# Reviewing substitutions in a minibinder against a MarR family regulator

The target is a DNA-binding MarR family transcriptional regulator from Verrucomicrobiaceae, and the sequence used may be only one domain of it.

Target sequence: MDPSDHLPQHVAWRLFLTVHALAVRGIDQGLRDHAPLSLDDYDVLLTLQEAPDGSLRMSELAEAVLLSNGGMTRRVARLLEKGYLKKTQSLDDARVFRVGLTRRGRRALEASWVAYRPLIESHFATHLSDAEARQFGEWMQRLLDHLGGPAHRGLLERQVTDAPQSPA

The binder is a helical miniprotein of 81 residues.

Starting sequence: SELLEEIRETLEELRERDPRFREKFGSLDLDELIEKSQDMAIRGYEVSEEVAEIDEEKGDEIFDLFMRAYEEIEKYQAENQ

The predicted pose of the binder on its target:
């Protein structure tokens, strides 16, 4: 056995990968059972709510939620059909459109948070102390600073969560 | 609470004025919903969507009242756990 294959960093990667997959699967199932939105749909609507003017081009949205444009196209079409999203034509090119959140989408997002918050707690948050969560956040922000684009900078400093924004 | 009474009054007003609301909401028991706060939030959301199909502004109003009531109940339960 090569000792370098079992370095603590490689063990940590395998654990991170496994915990992420299991938590996402369990949380998504809980949302599908108890909320209007699946986890992936929640991510799309939240991302649009967080956008500076409340809308994004399809390519920007796909990049922000890390879906391919093809996968995003089908998801957006379904969310448009449900009335959660609306589209407008880009001023630059009539073949390019932007998507934004509707009032119905806002309600669905907020209602889904009711189920999502306790699912985050049961699958993740209650298993860490405050100190452990802060340390984990520092590790994750360091990795994000290396890996991520502008949309994911400063999450720890800004204390960003998946809670939806309250209306004014 | 005042929020739950406001919800009750709003639903009763709509029920009196619109036969579609009367048919849909004739059996809603708001007092029962209080005991099941998580059920209240999702049932309140479902009610608000039905209202919004007829009058979106009233749908928004009812939804916001249900969510505020849910938050008040959650705060009370957290303080008394």
């Amino acid at each position: 056995m090569d000792p370098s294959d079992h370095l603590p960093q490689h063990v940590a990667w395998r654990l991170f990968l496994t915990v992420h997959a299991l938590a996402v699967r369990g949380i998504d199932q809980g949302l599908r059972d108890h909320a209007p939105l699946s986890l992936d749909d929640y991510d799309v609507l939240l991302t649009l709510q967080e956008a500076p003017d409340g809308s994004l081009r399809m390519s920007e949205l796909a990049e922000a939620v890390l879906l391919s444009n093809g996968g995003m196209t089908r998801r957006v079409a379904r969310l448009l059909e449900k009335g959660y999203l609306k589209k407008t034509q880009s001023l630059d090119d009539a073949r390019v459109f932007r998507v934004g959140l509707t009032r119905r989408g806002r309600r669905a997002l907020e209602a889904s948070w009711v189920a999502y918050r306790p699912l985050i707690e049961s699958h993740f948050a209650t298993h860490l102390s405050d100190a452990e969560a802060r340390q984990f956040g520092e590790w994750m922000q360091r990795l994000l600073d290396h890996l991520g684009g502008p949309a994911h900078r400063g999450l720890l400093e800004r204390q960003v969560t998946d809670a939806p924004q309250s209306p004014a | 609470s005042e929020l739950l009474e406001e919800i009750r009054e709003t639903l009763e007003e709509l029920r009196e004025r619109d036969p579609r609301f009367r048919e849909k909401f004739g059996s809603l028991d708001l007092d029962e919903l209080i005991e099941k706060s998580q059920d209240m939030a999702i049932r309140g959301y479902e009610v608000s969507e039905e209202v919004a199909e007829i009058d979106e502004e009233k749908g928004d109003e009812i939804f916001d009242l249900f969510m505020r009531a849910y938050e008040e109940i959650e705060k009370y339960q957290a303080e008394n756990q």

The site centers on a helical stretch of the target bearing Arg103, Arg104, Arg106, Arg107, Ala108, Glu110, Ala111, Val114 and Arg117. Helical His34 and the loop residues Pro36 and Tyr84 complete it. The binder faces this surface with its fourth and fifth helices.

However plausible they look, all structures and binding effects here are computed, not measured. Each trial modifies the reference, meaning the best design so far, and is compared with it.

## Trial 1: Met40→Phe

My prediction is that Met40→Phe strengthens binding. Neither side chain at this fourth-helix position keeps in contact with the target, so the interface offers no explanation. The aromatic ring may improve the binder's own packing. Phe40 enters the reference.

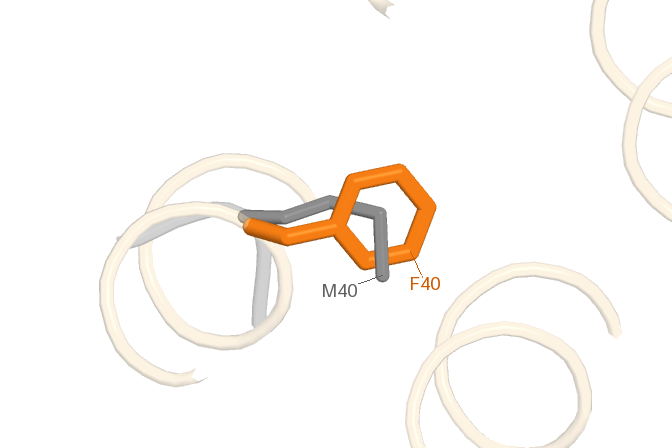
Met40→Phe, with no target residue near enough to draw; close-ups show old side chains in gray, new ones in orange and target residues in blue. Each close-up shows one of several predicted models, with close polar atoms joined by dashes; the discussion ignores those that don't recur across predictions.

## Trial 2: Gln38→Glu + Phe63→Tyr

With Gln38→Glu + Phe63→Tyr, the binder is expected to bind much less strongly, and it has no reliable modeled pose. In the reference, binder Gln38 grazes target Val114, Ala115 and Pro118, while Phe63, in the fifth helix, lies against Arg107, Glu110 and Ala111. A charge beside nonpolar residues or a hydroxyl in a snug contact could each be costly. Neither substitution is kept.

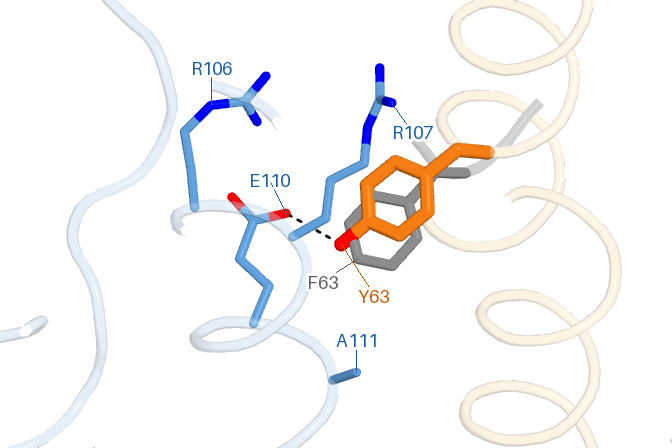
Phe63→Tyr with target Arg106, Arg107, Glu110 and Ala111.

## Trial 3: Ile42→Leu + Glu57→Asp

In the Ile42→Leu + Glu57→Asp variant, predicted recognition of the target improves. Binder Ile42 only brushes His34, whereas Leu42 settles against target His34, Ala35 and Pro36. Asp57 preserves the salt bridge that Glu57 makes with target Arg103. Elsewhere, binder Asp39 gains a hydrogen bond to His34, and Glu56 a salt bridge to Arg107.

Leucine's shape may fit this edge of the site better, though the credit cannot be divided between the substitutions. Both are carried forward.

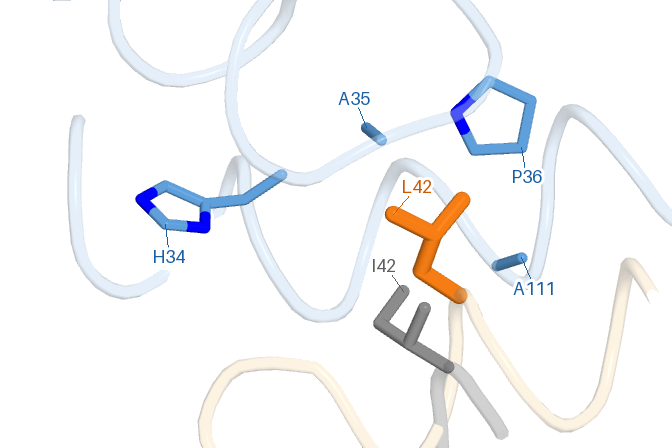
Ile42→Leu with target His34, Ala35, Pro36 and Ala111.

## Trial 4: Gln38→Ile + Asp39→Pro

The modeled complex suggests that Gln38→Ile + Asp39→Pro leaves binding about the same. In the reference, binder Gln38 and Asp39 both hydrogen-bond to target His34, and Gln38 also rests against it. Ile38 instead meets Val114 and Pro118, Pro39 makes no lasting contact, and Leu42 loses Ala35. New nonpolar packing may offset the lost polar contacts. The reference stands.

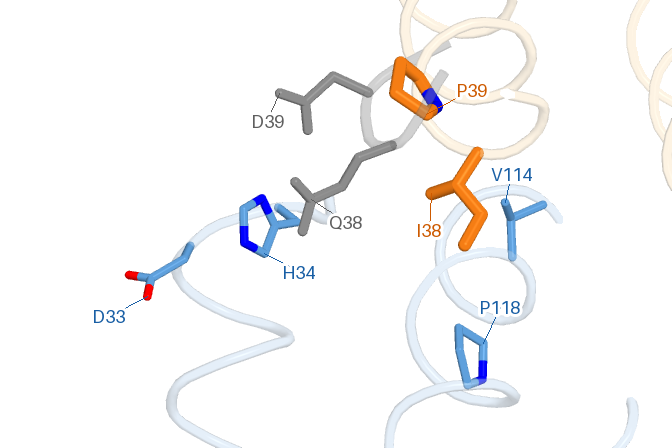
Gln38→Ile + Asp39→Pro with target Asp33, His34, Val114 and Pro118.

## Trial 5: Gln38→Thr + Tyr76→Ala

I expect Gln38→Thr + Tyr76→Ala to strengthen binding. Binder Thr38 packs against target Val114 in place of glutamine's contacts with His34. Asp39 also loses its hydrogen bond to His34, and Leu42 draws away from His34 and Ala35. Position 76, in the fifth helix, has no persistent target contact with either residue.

Threonine's methyl group plausibly suits valine, although Ala76 could contribute indirectly. The His34 hydrogen bonds again appear dispensable. Both substitutions join the reference.

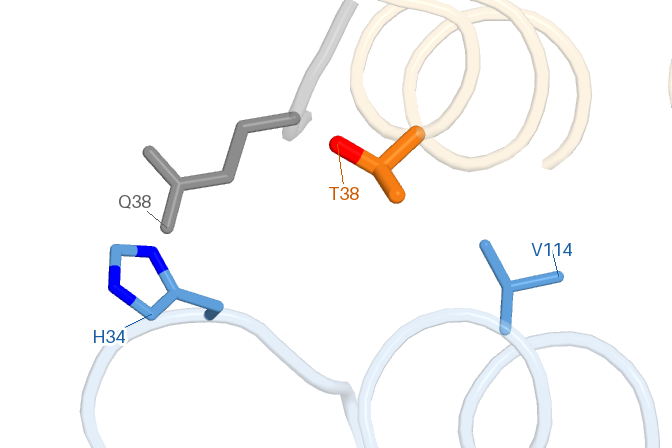
Gln38→Thr with target His34 and Val114.

## Trial 6: Arg68→Met

If Arg68→Met is introduced, the binder is predicted to bind less strongly. Neither residue at this fifth-helix position holds a target contact, so the cause is unclear. Arginine may help stabilize the binder's acidic surface. Arg68 stays.

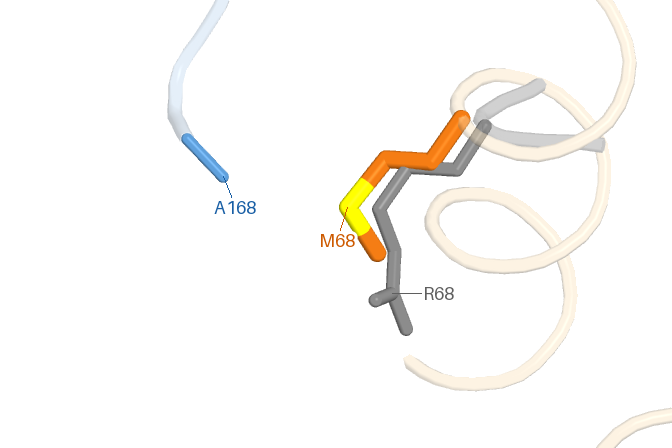
Arg68→Met with target Ala168.

## Trial 7: Glu16→Arg + Asp64→Ser

In the Glu16→Arg + Asp64→Ser variant, computed recognition roughly equals that of the reference. Binder position 16, in the first helix, does not engage the target before or after. Asp64 forms a salt bridge with target Arg106 but also sits near the like-charged Glu110. Serine gives up both the attraction and the repulsion, which may roughly cancel. Neither change is adopted.

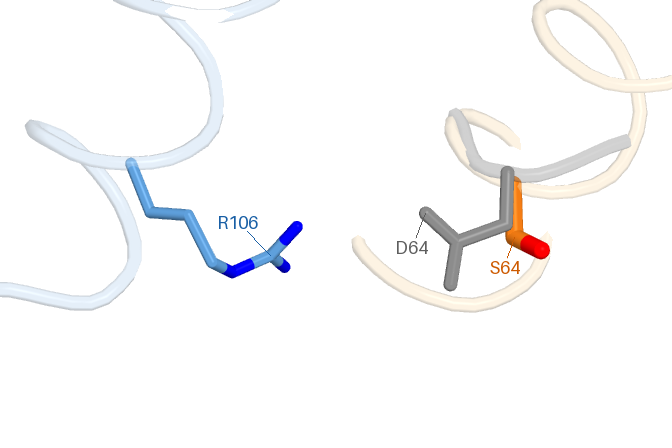
Asp64→Ser with target Arg106.

## Trial 8: Leu42→Val + Asp64→Phe

Modeling indicates that Leu42→Val + Asp64→Phe greatly loosens binding. Binder Leu42 lightly touches target His34 and Ala111, while the shorter valine only grazes His34. Phe64 loses the Arg106 salt bridge without gaining a stable contact, and Thr38 slips off Val114.

Given the serine result, the missing salt bridge alone is an unlikely cause. Poorer packing at 42, an exposed aromatic ring at 64, or both could be responsible. The reference is retained.

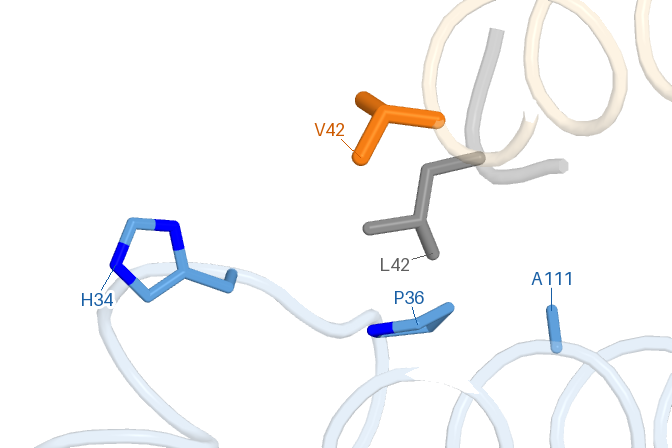
Leu42→Val with target His34, Pro36 and Ala111.

## Trial 9: Lys75→Arg

My expectation is that Lys75→Arg leaves binding essentially unchanged. The substitution conserves a positive charge in the binder's fifth helix, where neither side chain has a steady partner on the target. Lys75 remains.

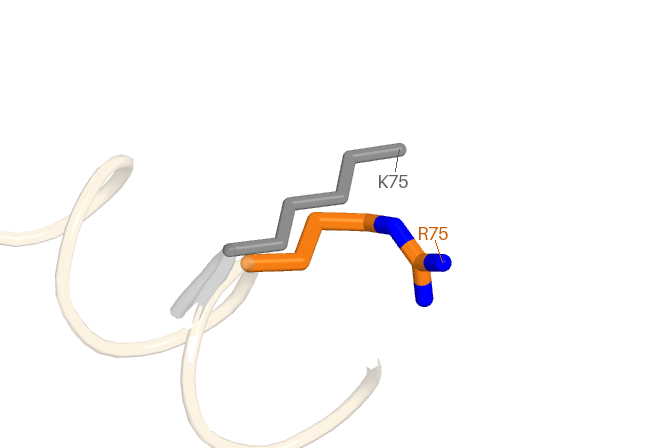
Lys75→Arg, with no target residue close enough to show.

## Trial 10: Lys36→Asn + Glu50→Leu

Given Lys36→Asn + Glu50→Leu, the binder should, by prediction, bind more strongly. Binder position 36 lies in a loop and position 50 in the fourth helix, and neither keeps a target contact before or after. The contacts therefore leave the gain unexplained. Asparagine might suit the loop's geometry, or leucine might stabilize the helix. Both pass into the reference.

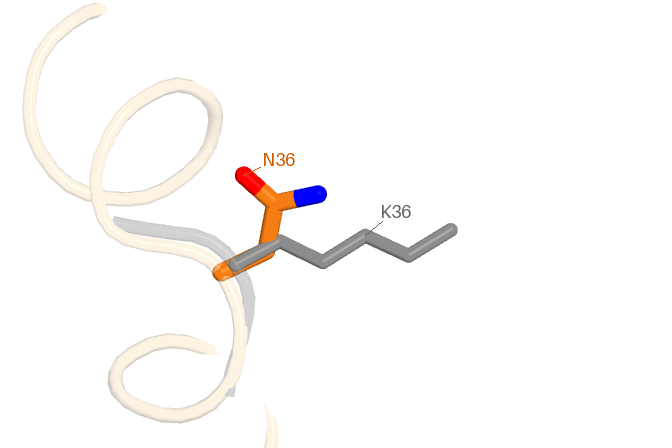
Lys36→Asn, with no target residue within drawing range.

## Trial 11: Asp64→Asn

In the Asp64→Asn variant, predicted recognition matches the reference closely. The neutral amide gives up both the salt bridge to target Arg106 and the repulsion from Glu110. This single substitution supports the inference that the charge at binder position 64 brings little net benefit. Asp64 is left in place.

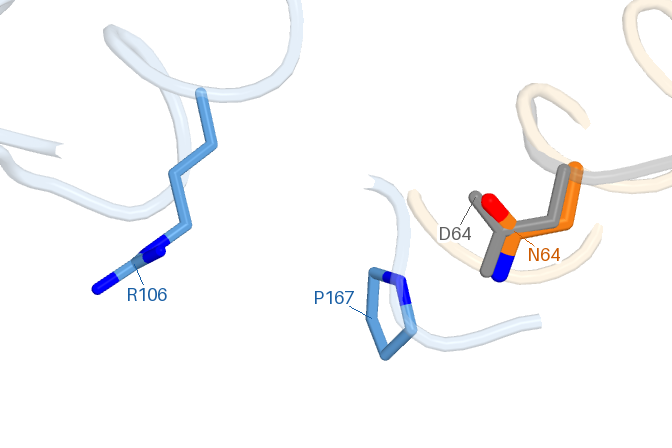
Asp64→Asn with target Arg106 and Pro167.

## Trial 12: Glu56→Arg

The modeled complex points to much looser binding with Glu56→Arg. Binder Glu56, in the fifth helix, lies against target Arg103 and forms salt bridges with it and Arg107. Arginine removes these and puts a positive charge beside Arg103. Binder Leu42 gains packing on His34, and Glu49 on Arg104, but this apparently cannot offset the charge reversal. Glu56 stays.

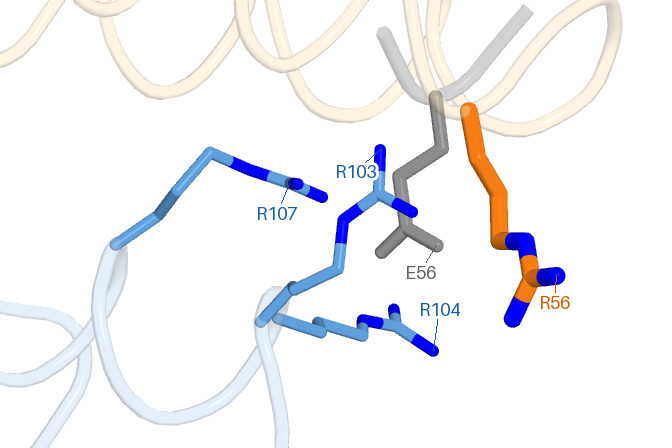
Glu56→Arg with target Arg103, Arg104 and Arg107.

## Trial 13: Asp57→His + Phe63→Arg

I predict that Asp57→His + Phe63→Arg weakens binding severely, as the variant finds no dependable pose. Histidine removes the binder carboxylate that pairs with target Arg103. Arginine replaces the ring lying against Arg107, Glu110 and Ala111, adding positive charge near an already basic surface. Either could do the damage, and both are dropped.

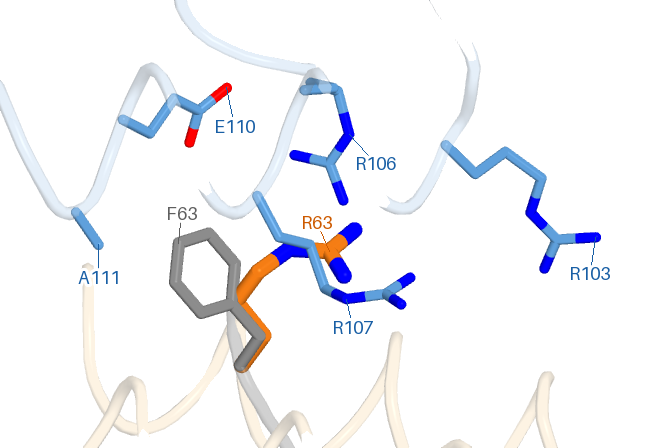
Phe63→Arg, with the variant overlaid on the earlier design's pose, beside target Arg103, Arg106, Arg107, Glu110 and Ala111.

## Trial 14: Asp60→Tyr + Glu71→Asp

Once Asp60→Tyr + Glu71→Asp is applied, the binder is expected to bind far less strongly. Binder Asp60 forms salt bridges with target Arg103, Arg106 and Arg107, whereas tyrosine merely packs against Arg103 and Arg107. Binder Glu56 also loses its hold on Arg103, and Asp64 its bridge to Arg106, although Leu42 gains contact with His34.

Position 71 has no steady target contact either way. Disruption of the charge network by Tyr60 is thus the likelier cause, though it is not tested alone. The reference is unchanged.

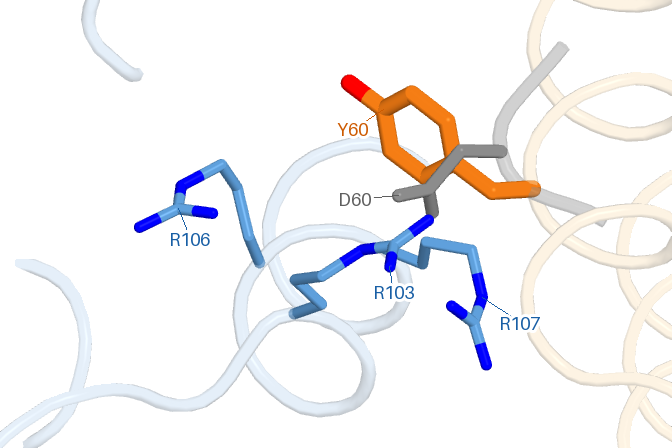
Asp60→Tyr with target Arg103, Arg106 and Arg107.

## Trial 15: Leu42→Ser + Phe63→Tyr

In the Leu42→Ser + Phe63→Tyr variant, computed recognition is far poorer, and no trustworthy pose emerges. Small, polar serine replaces the binder leucine that now packs against target Ala111. Tyrosine adds a hydroxyl to the ring beside Arg107, Glu110 and Ala111. Both variants containing Tyr63 lose their pose, which casts suspicion on it, but each carries another substitution. Neither change is kept.

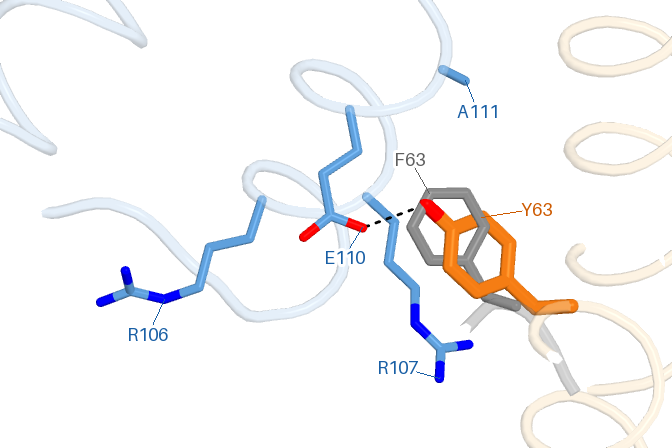
Phe63→Tyr shown against target Arg106, Arg107, Glu110 and Ala111.

## The resulting design

The best design is the one from trial 10, carrying Lys36→Asn + Gln38→Thr + Met40→Phe + Ile42→Leu + Glu50→Leu + Glu57→Asp + Tyr76→Ala. Its interface is confidently modeled, and its predicted binding is far better than that of the starting design.

Final sequence: SELLEEIRETLEELRERDPRFREKFGSLDLDELIENSTDFALRGYEVSELVAEIDEDKGDEIFDLFMRAYEEIEKAQAENQ

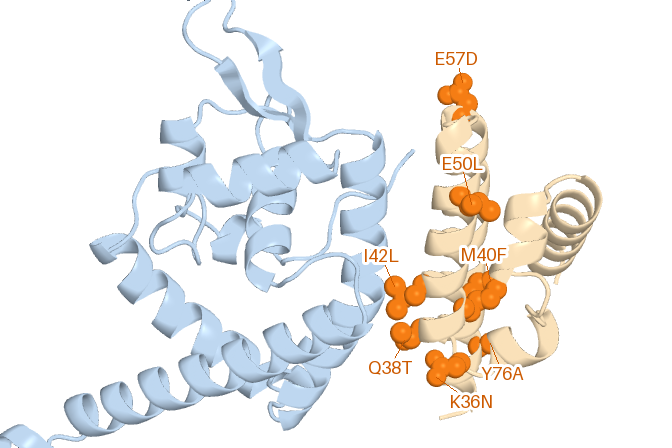
The final complex, with the target in pale blue, the binder in pale orange and side chains that differ from the start as orange spheres.

## What this target wants from a binder

The predictions favor carboxylates facing the target's arginines. Binder Asp60 pairs with Arg103, Arg106 and Arg107, Glu56 with Arg103 and Arg107, and Asp57 with Arg103. Glu49 bridges to Arg104 and Arg107, and Glu74 to Arg117, though neither is varied here. Position 64, near both Arg106 and Glu110, appears to tolerate small neutral polar residues.

They also favor close packing alongside this charged patch. Binder Phe63 covers Arg107, Glu110 and Ala111, Leu42 meets Ala111, and Thr38 meets Val114. The untested Ala41 and Tyr70 also contact Val114, with Tyr70 hydrogen-bonding to Arg117, while the untested Tyr45 spans Pro36, Arg107, Ala108 and Ala111. Hydrogen bonds to His34 seem optional.

The clearest thing to avoid is a positive charge at binder position 56. On the evidence of paired substitutions, the predictions also disfavor losing the acids at 57 and 60, replacing Phe63 with tyrosine or arginine, shrinking Leu42, or placing phenylalanine at 64. Positions without direct contacts still deserve attention, since the predictions prefer Phe40, Arg68 and the Asn36 and Leu50 pair for reasons the interface does not reveal.